A nanobody against a MerR family transcriptional regulator

Our target is a MerR family transcriptional regulator from an Alphaproteobacteria bacterium, possibly just one domain of it. The site is a helical surface where arginines lie beside acidic and hydrophobic side chains.

Here is the target: MIAFDELMRRFAELNAAELSRWVENRWVVPETATEEGGERWVFHEVDVARVELILDIRREFAVDDEALSLVLSLLDQVYSLRRQMRRLCDALEQQPPEIRDAIRRALPPASRET

And here is the starting nanobody: EVQLVESGGGLVQPGGSLRLSCAASGSTFGDNMKAWYRQAPGKGRELVAGIEGLGYTDYADSVKGRFTISRDNAKNTLYLQMNSLRPEDTAVYYCAFLRLNLGGIVEEYYWGQGTLVTVSS

Structure prediction before any mutation:
Amino acid sequence: MIAFDELMRRFAELNAAELSRWVENRWVVPETATEEGGERWVFHEVDVARVELILDIRREFAVDDEALSLVLSLLDQVYSLRRQMRRLCDALEQQPPEIRDAIRRALPPASRET
Amino acid sequence: EVQLVESGGGLVQPGGSLRLSCAASGSTFGDNMKAWYRQAPGKGRELVAGIEGLGYTDYADSVKGRFTISRDNAKNTLYLQMNSLRPEDTAVYYCAFLRLNLGGIVEEYYWGQGTLVTVSS
């Protein structure tokens, strides 16, 4: 995990006002450490990856903040669902064949048009 | 054809650390997730840690907080930092490049040869 200043040094195109705004907008959600002298942000590896993602989107697509907020929300939801589905499928594959067959029979058939 | 070569396995005492590396060479086949799996004797292969192309990660509950997956896209290399190792982490560890469909289900696996990690006092 790293502090705000180290994160700024790692990404040359990142400025402090921008990073602060991203945290205020909750696009990056670092840990808040409360110590003597006040609070400060601590960035874990997932937070660093998040900063990199935001920089990549802006570099590639010249989007404004409103569009960026929507894109980040949708990406988070898509990847959360992908992870959940993968874990579910892995758990099902560990079940006996009769349980897998019962669940398959309870699901609607795959959509296929005539 | 892609070739995956793991390294960094070995014998370590409980509480120790190891860092696994996976170097990839050759052409890629549209993988969108890179992962470490492991297989203990008499058990099936299980996901240890995975990272998707946009940096989203997944960790097995048993390794959260102790293991860290990372990658270097410029070197096409995948890493697994394993800290606070326990005897139950003993397994053959496999690097895998995965192609997932839109729903996140694995359609193809591309496996390395595996590297043995033994955690024993």

Every structure and every effect on binding I describe comes from computation rather than experiment. Residues are numbered sequentially along each chain, with no antibody numbering scheme.

At the start, the binder's CDR2 loop lays Glu52, Leu54 and Tyr56 against target Tyr79. Binder Glu52 forms salt bridges with target Arg82 and Arg86, as binder Asp58 does with Arg86 and Arg87. CDR3 adds backbone hydrogen bonds and rests its Ile105 on target Met85 and Cys89. Each candidate makes one or more swaps in the parent sequence, meaning the best binder so far, and is compared with it.

1. We begin with Tyr56 to Met in CDR2. The tyrosine lies against target Leu75, Asp76 and Tyr79, hydrogen bonding to the side chain and backbone of Asp76. The candidate ranks far worse, and no reliable bound arrangement emerges. Methionine is hydrophobic, but it probably cannot replace a flat ring tipped with a hydroxyl.

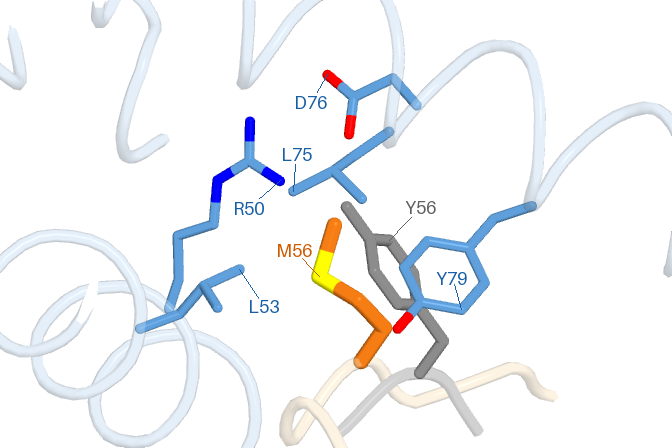
Tyr56 to Met, with the old side chain in gray, the new one in orange, and target Arg50, Leu53, Leu75, Asp76 and Tyr79 in blue. Dashes in these pictures mark polar contacts in a single prediction; the text counts only contacts that most of the models share.

2. In CDR3, Gly104 to Ile changes a residue whose backbone hydrogen bonds to target Arg86. This swap is expected to reduce affinity. The isoleucine leans on target Arg82 instead, and the binder shifts, gaining framework contacts but losing others, including the salt bridge from its Glu52 to Arg86. There may be too little room here for a side chain.

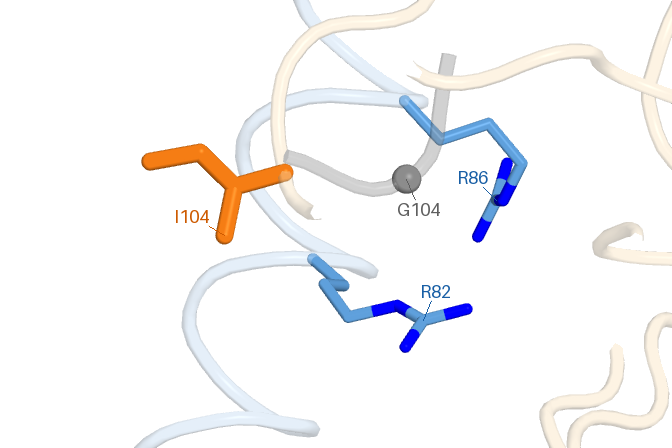
Gly104 to Ile, beside target Arg82 and Arg86.

3. Now we pair Tyr56 to Trp with Asp58 to Trp. The tyrosine holds target Asp76 and its neighbors, while the aspartate touches target Arg83 and pairs with Arg86 and Arg87. The predicted loss is large, and the binder cannot be placed with confidence. Added bulk and lost negative charge are both plausible causes, which this candidate cannot separate.

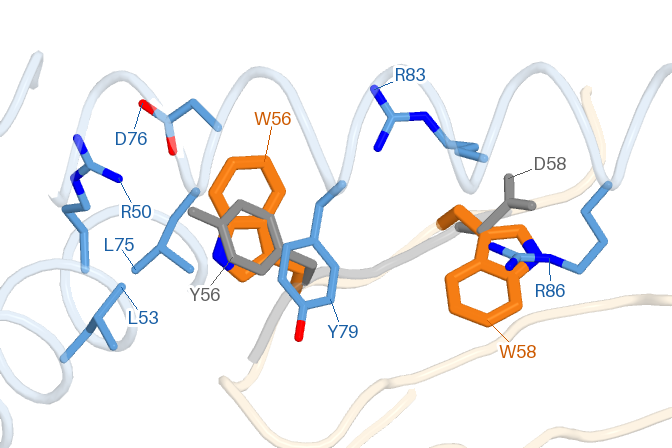
Tyr56 to Trp and Asp58 to Trp, overlaid on the parent's pose near target Asp76, Tyr79, Arg83 and Arg86.

4. Leu54 to Phe comes together with Gly55 to Gln, both in CDR2. The leucine rests on target Tyr79, and the glycine grazes target Ala49. This candidate ranks worse. The phenylalanine now meets target Leu53, and the glutamine meets target Arg50. Those contacts may be a poor trade for the packing on Tyr79, though either swap could be responsible.

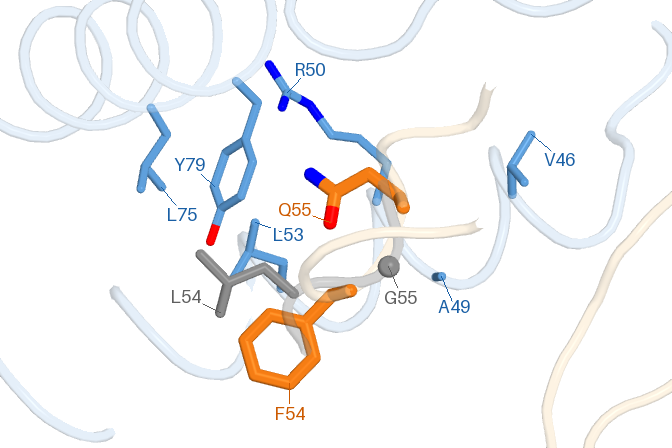
Leu54 to Phe and Gly55 to Gln, with target Ala49, Arg50, Leu53 and Tyr79.

5. Leu100 to Thr replaces a CDR3 side chain that only brushes target Arg82 and Arg86. The result is a predicted gain, so Thr100 enters the parent sequence. Threonine hydrogen bonds to Arg82, and a small polar group probably suits these charged surroundings better than leucine. Binder Tyr37 and Leu47 also pick up target Asp90 and Arg86, respectively, while binder Glu52 lets go of Arg86 and binder Tyr59 of Arg87.

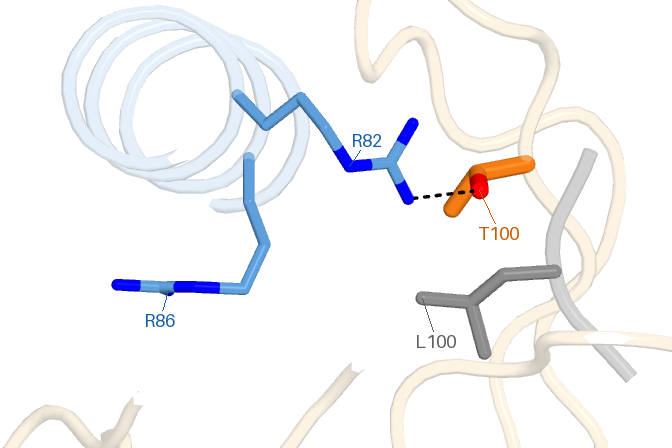
Leu100 to Thr, beside target Arg82 and Arg86.

6. Back in CDR2, we try Thr57 to Met, where the threonine makes only glancing contact with target Arg83. The swap is expected to enhance affinity, and we carry it forward. Methionine settles against target Glu45 and Val46, suggesting that its length reaches surface that threonine cannot. Binder Tyr56 also gains packing with target Leu53, and framework Thr68 with target Glu45.

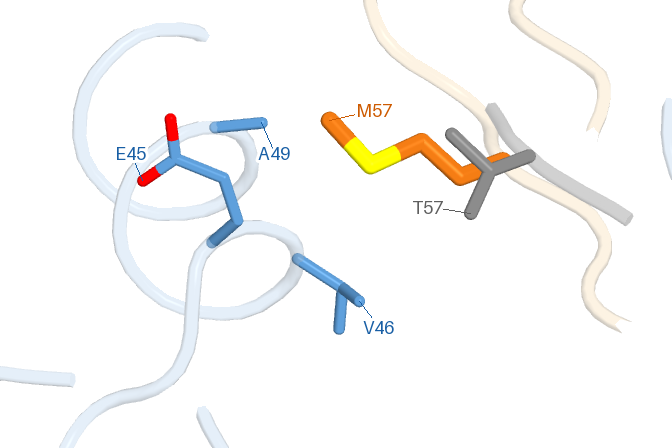
Thr57 to Met, with target Glu45, Val46 and Ala49.

7. Consider Tyr56 to His. In the current parent sequence, the tyrosine hydrogen bonds to target Arg50 and Asp76 and nestles among Leu53, Leu75 and Tyr79. The candidate ranks worse. Histidine keeps only the Tyr79 contact, and binder Asp58 loses its salt bridge to target Arg87. The smaller ring seems too short to reach the tyrosine's polar partners.

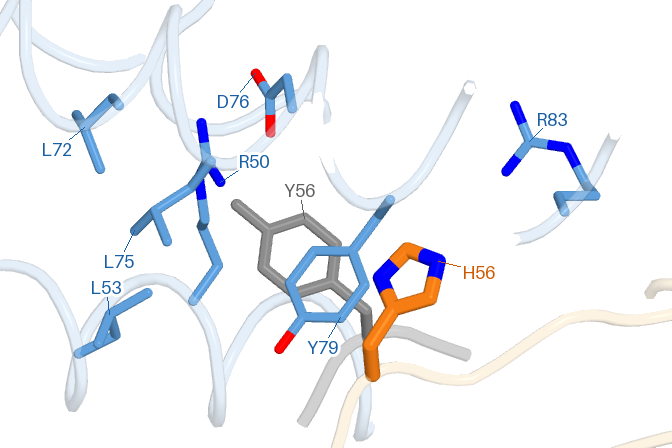
Tyr56 to His, among target Arg50, Leu53, Leu75, Asp76 and Tyr79.

8. Tyr59 to Arg alters a CDR2 residue that just skims target Val46. Predicted affinity is about the same, and the parent sequence stands. The arginine finds no lasting partner on the target, so this side chain probably contributes little in either form.

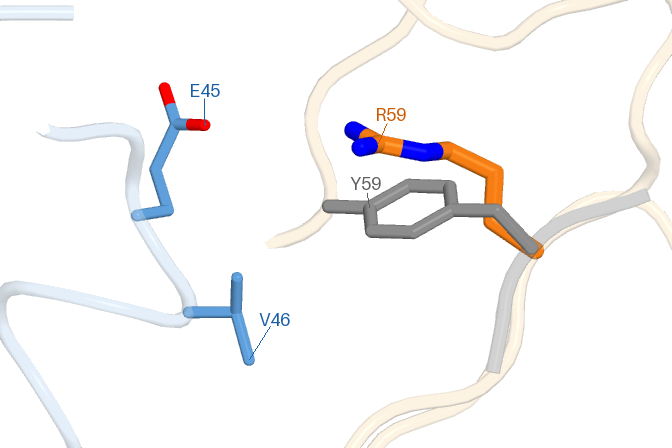
Tyr59 to Arg, near target Glu45 and Val46.

9. Over in CDR1, Met33 to Phe changes a residue lying against target Arg86. The ranking is essentially unchanged, and we keep methionine. Phenylalanine covers the same arginine, which regains its salt bridge with binder Glu52 but loses contact with binder Leu47. Either hydrophobic side chain appears to serve, and the neighboring changes may cancel.

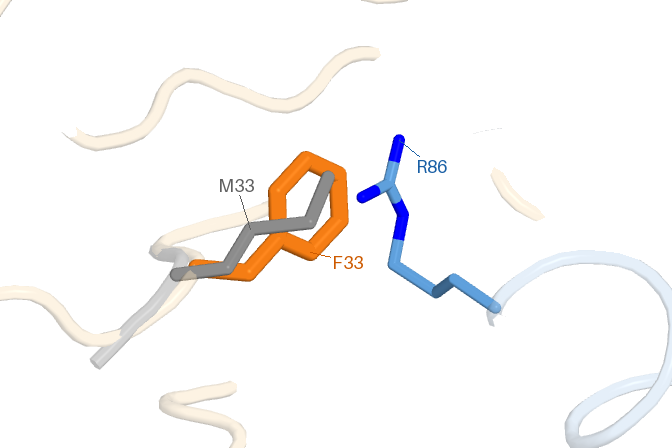
Met33 to Phe, beside target Arg86.

10. This candidate combines Tyr56 to His with Thr100 to Tyr. The old tyrosine hydrogen bonds to target Arg50 and Asp76, and the threonine to target Arg82. We see a large predicted loss, with no dependable model of the complex. Histidine alone was already unfavorable, and a bulky ring at position 100 probably compounds the damage, although that swap is not tested separately.

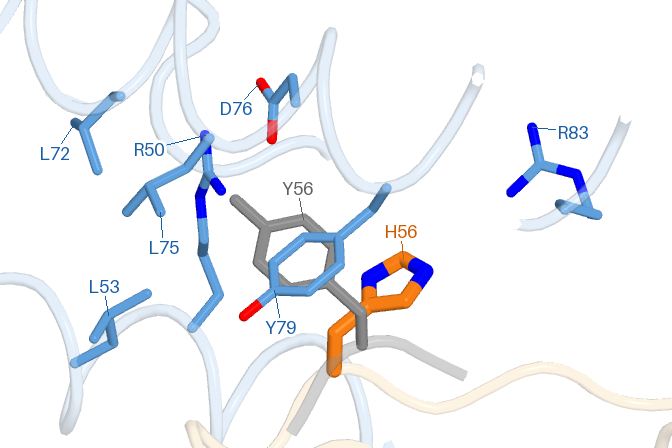
The Tyr56 to His swap, with target Arg50, Leu53, Asp76 and Tyr79.

11. What about Tyr56 to Trp on its own? Recall that the tyrosine spans from target Arg50 and Leu53 across to Leu75, Asp76 and Tyr79. The candidate ranks far worse. Tryptophan keeps the latter group, even hydrogen bonding to the Asp76 side chain, but misses Arg50, Leu53 and the Asp76 backbone. Binder Met57 and Thr68 also leave target Glu45, suggesting that the larger ring unsettles its surroundings.

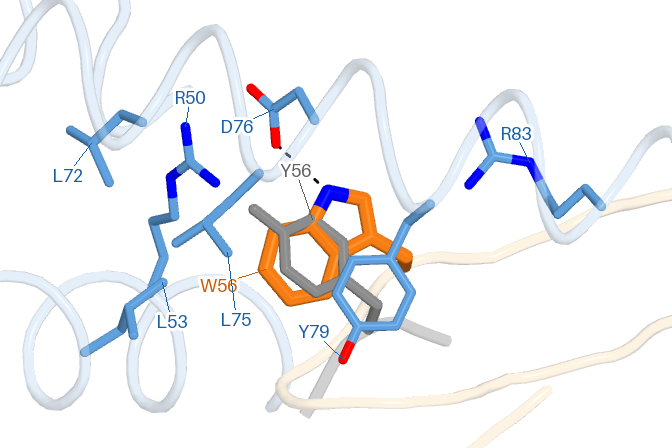
Tyr56 to Trp, among target Arg50, Leu53, Leu75, Asp76 and Tyr79.

12. With Gly104 to Pro, we change a glycine that now lightly touches target Arg82, Met85, Arg86 and Cys89. The swap is expected to reduce affinity sharply, and the binder's placement becomes uncertain. As with isoleucine, the likely explanation is that the loop needs glycine's small size or its backbone freedom.

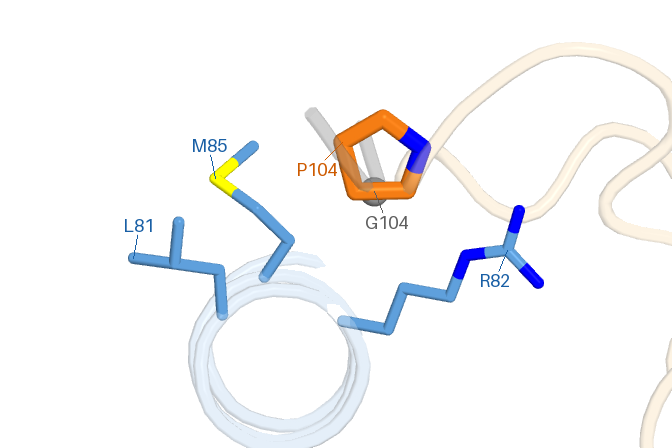
Gly104 to Pro, near target Leu81, Arg82 and Met85.

13. Thr100 to His replaces the threonine that hydrogen bonds to target Arg82. Here we get a predicted loss. Histidine also bonds to Arg82, but the backbone of binder Asn101 no longer does. Taken with leucine and tyrosine, this suggests that position 100 favors a side chain that is compact as well as polar.

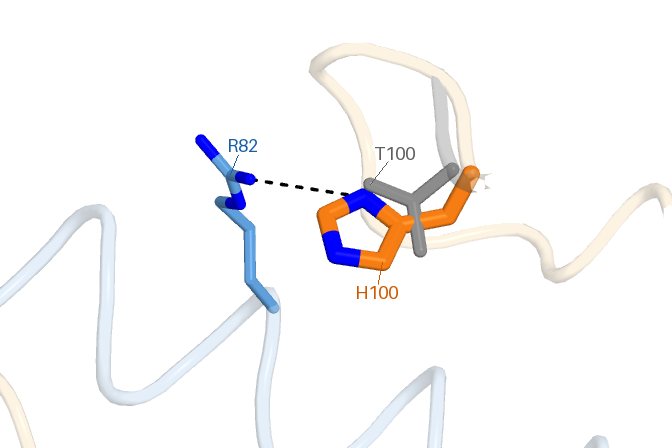
Thr100 to His, beside target Arg82.

14. Next comes Gly103 to Glu, at a CDR3 position that grazes target Leu81, Arg82 and Met85. The candidate ranks about level with the parent sequence and is not kept. Glutamate only brushes Arg82 and Met85 and forms no salt bridge, so simply putting an acid near an arginine seems insufficient.

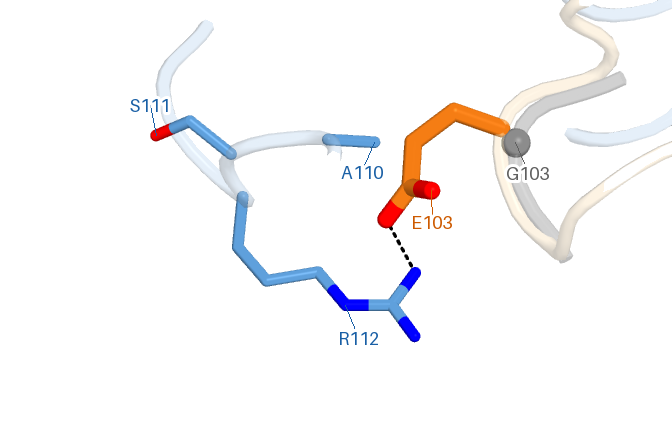
Gly103 to Glu, shown with target Ala110, Ser111 and Arg112.

15. Leu102 to Tyr changes a CDR3 residue that holds target Arg82 through its backbone. No real change in affinity is predicted, and leucine stays. Tyrosine preserves that hydrogen bond, and it also rests on target Glu113 and bonds to its backbone. These added contacts bring no evident benefit, perhaps because the end of the target chain is mobile.

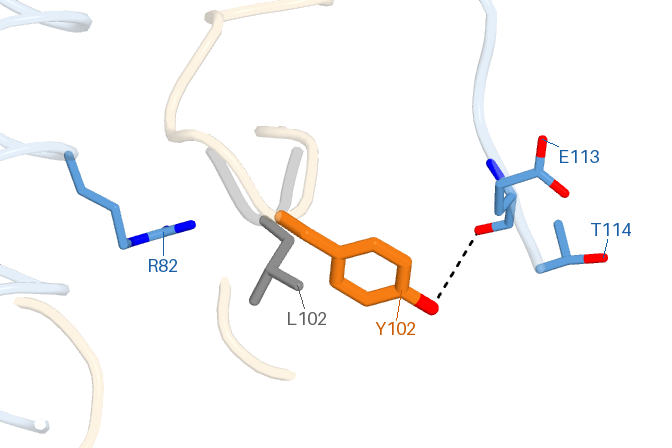
Leu102 to Tyr, with target Arg82, Glu113 and Thr114.

16. Now take Gly55 to Ile with Tyr56 to Val. The glycine skims target Ala49, and the tyrosine has its network around target Arg50, Asp76 and Tyr79. The pair ranks far worse. Isoleucine makes only faint contacts, valine retains just Tyr79, and binder Thr68 loses target Glu45. Removing the tyrosine could explain much of this, but the isoleucine's share is unknown.

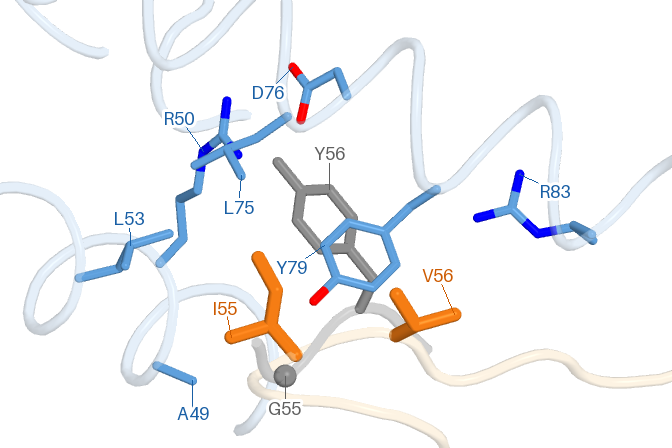
Gly55 to Ile and Tyr56 to Val, near target Ala49, Arg50, Asp76 and Tyr79.

17. Glu52 to Asp shortens a CDR2 side chain that lies along target Tyr79 and forms a salt bridge with Arg82. The predicted loss is large, and no convincing bound arrangement remains. Since the charge is unchanged, glutamate's extra carbon probably supplies the reach needed to engage those partners together.

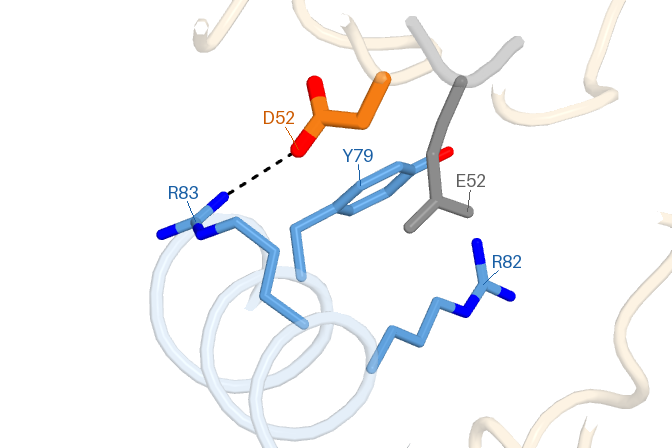
Glu52 to Asp, beside target Tyr79, Arg82 and Arg83.

18. Phe29 to Ser in CDR1 arrives with Gly103 to Trp in CDR3. The phenylalanine has no persistent target contact, and the glycine lightly touches target Leu81, Arg82 and Met85. This candidate ranks better, and both swaps join the parent sequence. Yet serine has no steady partner and tryptophan only grazes Arg82 and Met85, so their own contacts don't explain it. Elsewhere, binder Glu52, Tyr59 and Ser70 engage target Arg86, Arg87 and Glu45, respectively, while framework contacts with target Asp90 and Gln94 disappear. The benefit may be indirect, and neither swap alone can be credited.

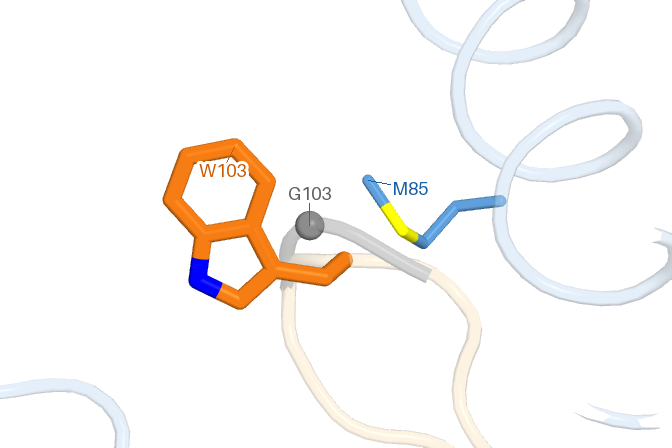
The Gly103 to Trp swap, beside target Met85.

19. Gly55 to Glu adds a charged side chain where the binder just brushes target Ala49. This is expected to reduce affinity greatly. Glutamate presses against Ala49, but binder Leu54, Tyr56 and Met57 lose their packing with target Tyr79, Leu53 and Glu45, respectively. A side chain here may wedge CDR2 away, which would also fit the candidates carrying glutamine or isoleucine.

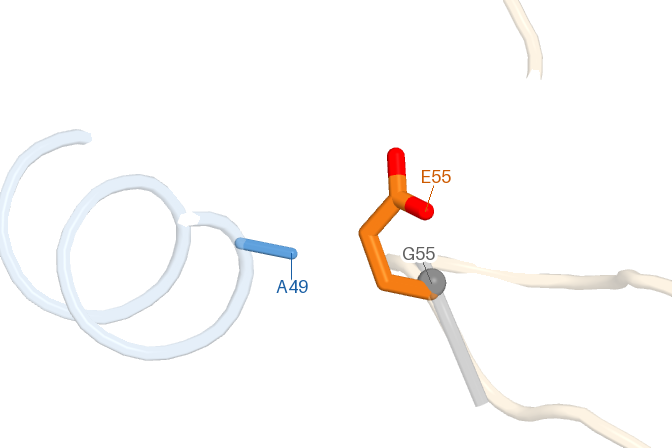
Gly55 to Glu, beside target Ala49.

The best design overall is candidate 18, which carries Phe29 to Ser, Thr57 to Met, Leu100 to Thr and Gly103 to Trp. It ranks far better than the starting nanobody, and its interface is predicted with confidence.

Here is its sequence: EVQLVESGGGLVQPGGSLRLSCAASGSTSGDNMKAWYRQAPGKGRELVAGIEGLGYMDYADSVKGRFTISRDNAKNTLYLQMNSLRPEDTAVYYCAFLRTNLWGIVEEYYWGQGTLVTVSS

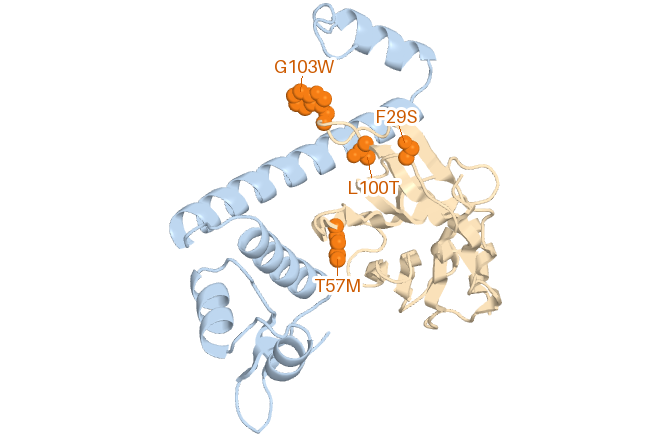
The final complex, with the target in pale blue, the binder in pale orange, and side chains that differ from the start as orange spheres.

So what does this target want from a binder? The predictions favor an interface built around CDR2. Position 56 calls for tyrosine, whose ring fits against target Leu53, Leu75 and Tyr79 while it hydrogen bonds to Arg50 and Asp76. Binder Glu52 and Asp58 supply negative charge for the target's arginines, with glutamate's full length preferred at 52. Binder Leu54 adds hydrophobic packing, and a long, flexible methionine at 57 extends it to target Glu45 and Val46.

In CDR3, the predictions favor a small, polar threonine at 100, backbone hydrogen bonds to target Arg82 and Arg86, and the retained packing of binder Ile105. Binder Ser29 and Trp103 are supported only as a pair, while positions 33, 59 and 102 tolerate the swaps tried without a predicted gain. The models argue against replacing the binder's Tyr56, shortening its Glu52, or giving up its glycines at 55 and 104, where a new contact can cost the neighbors theirs.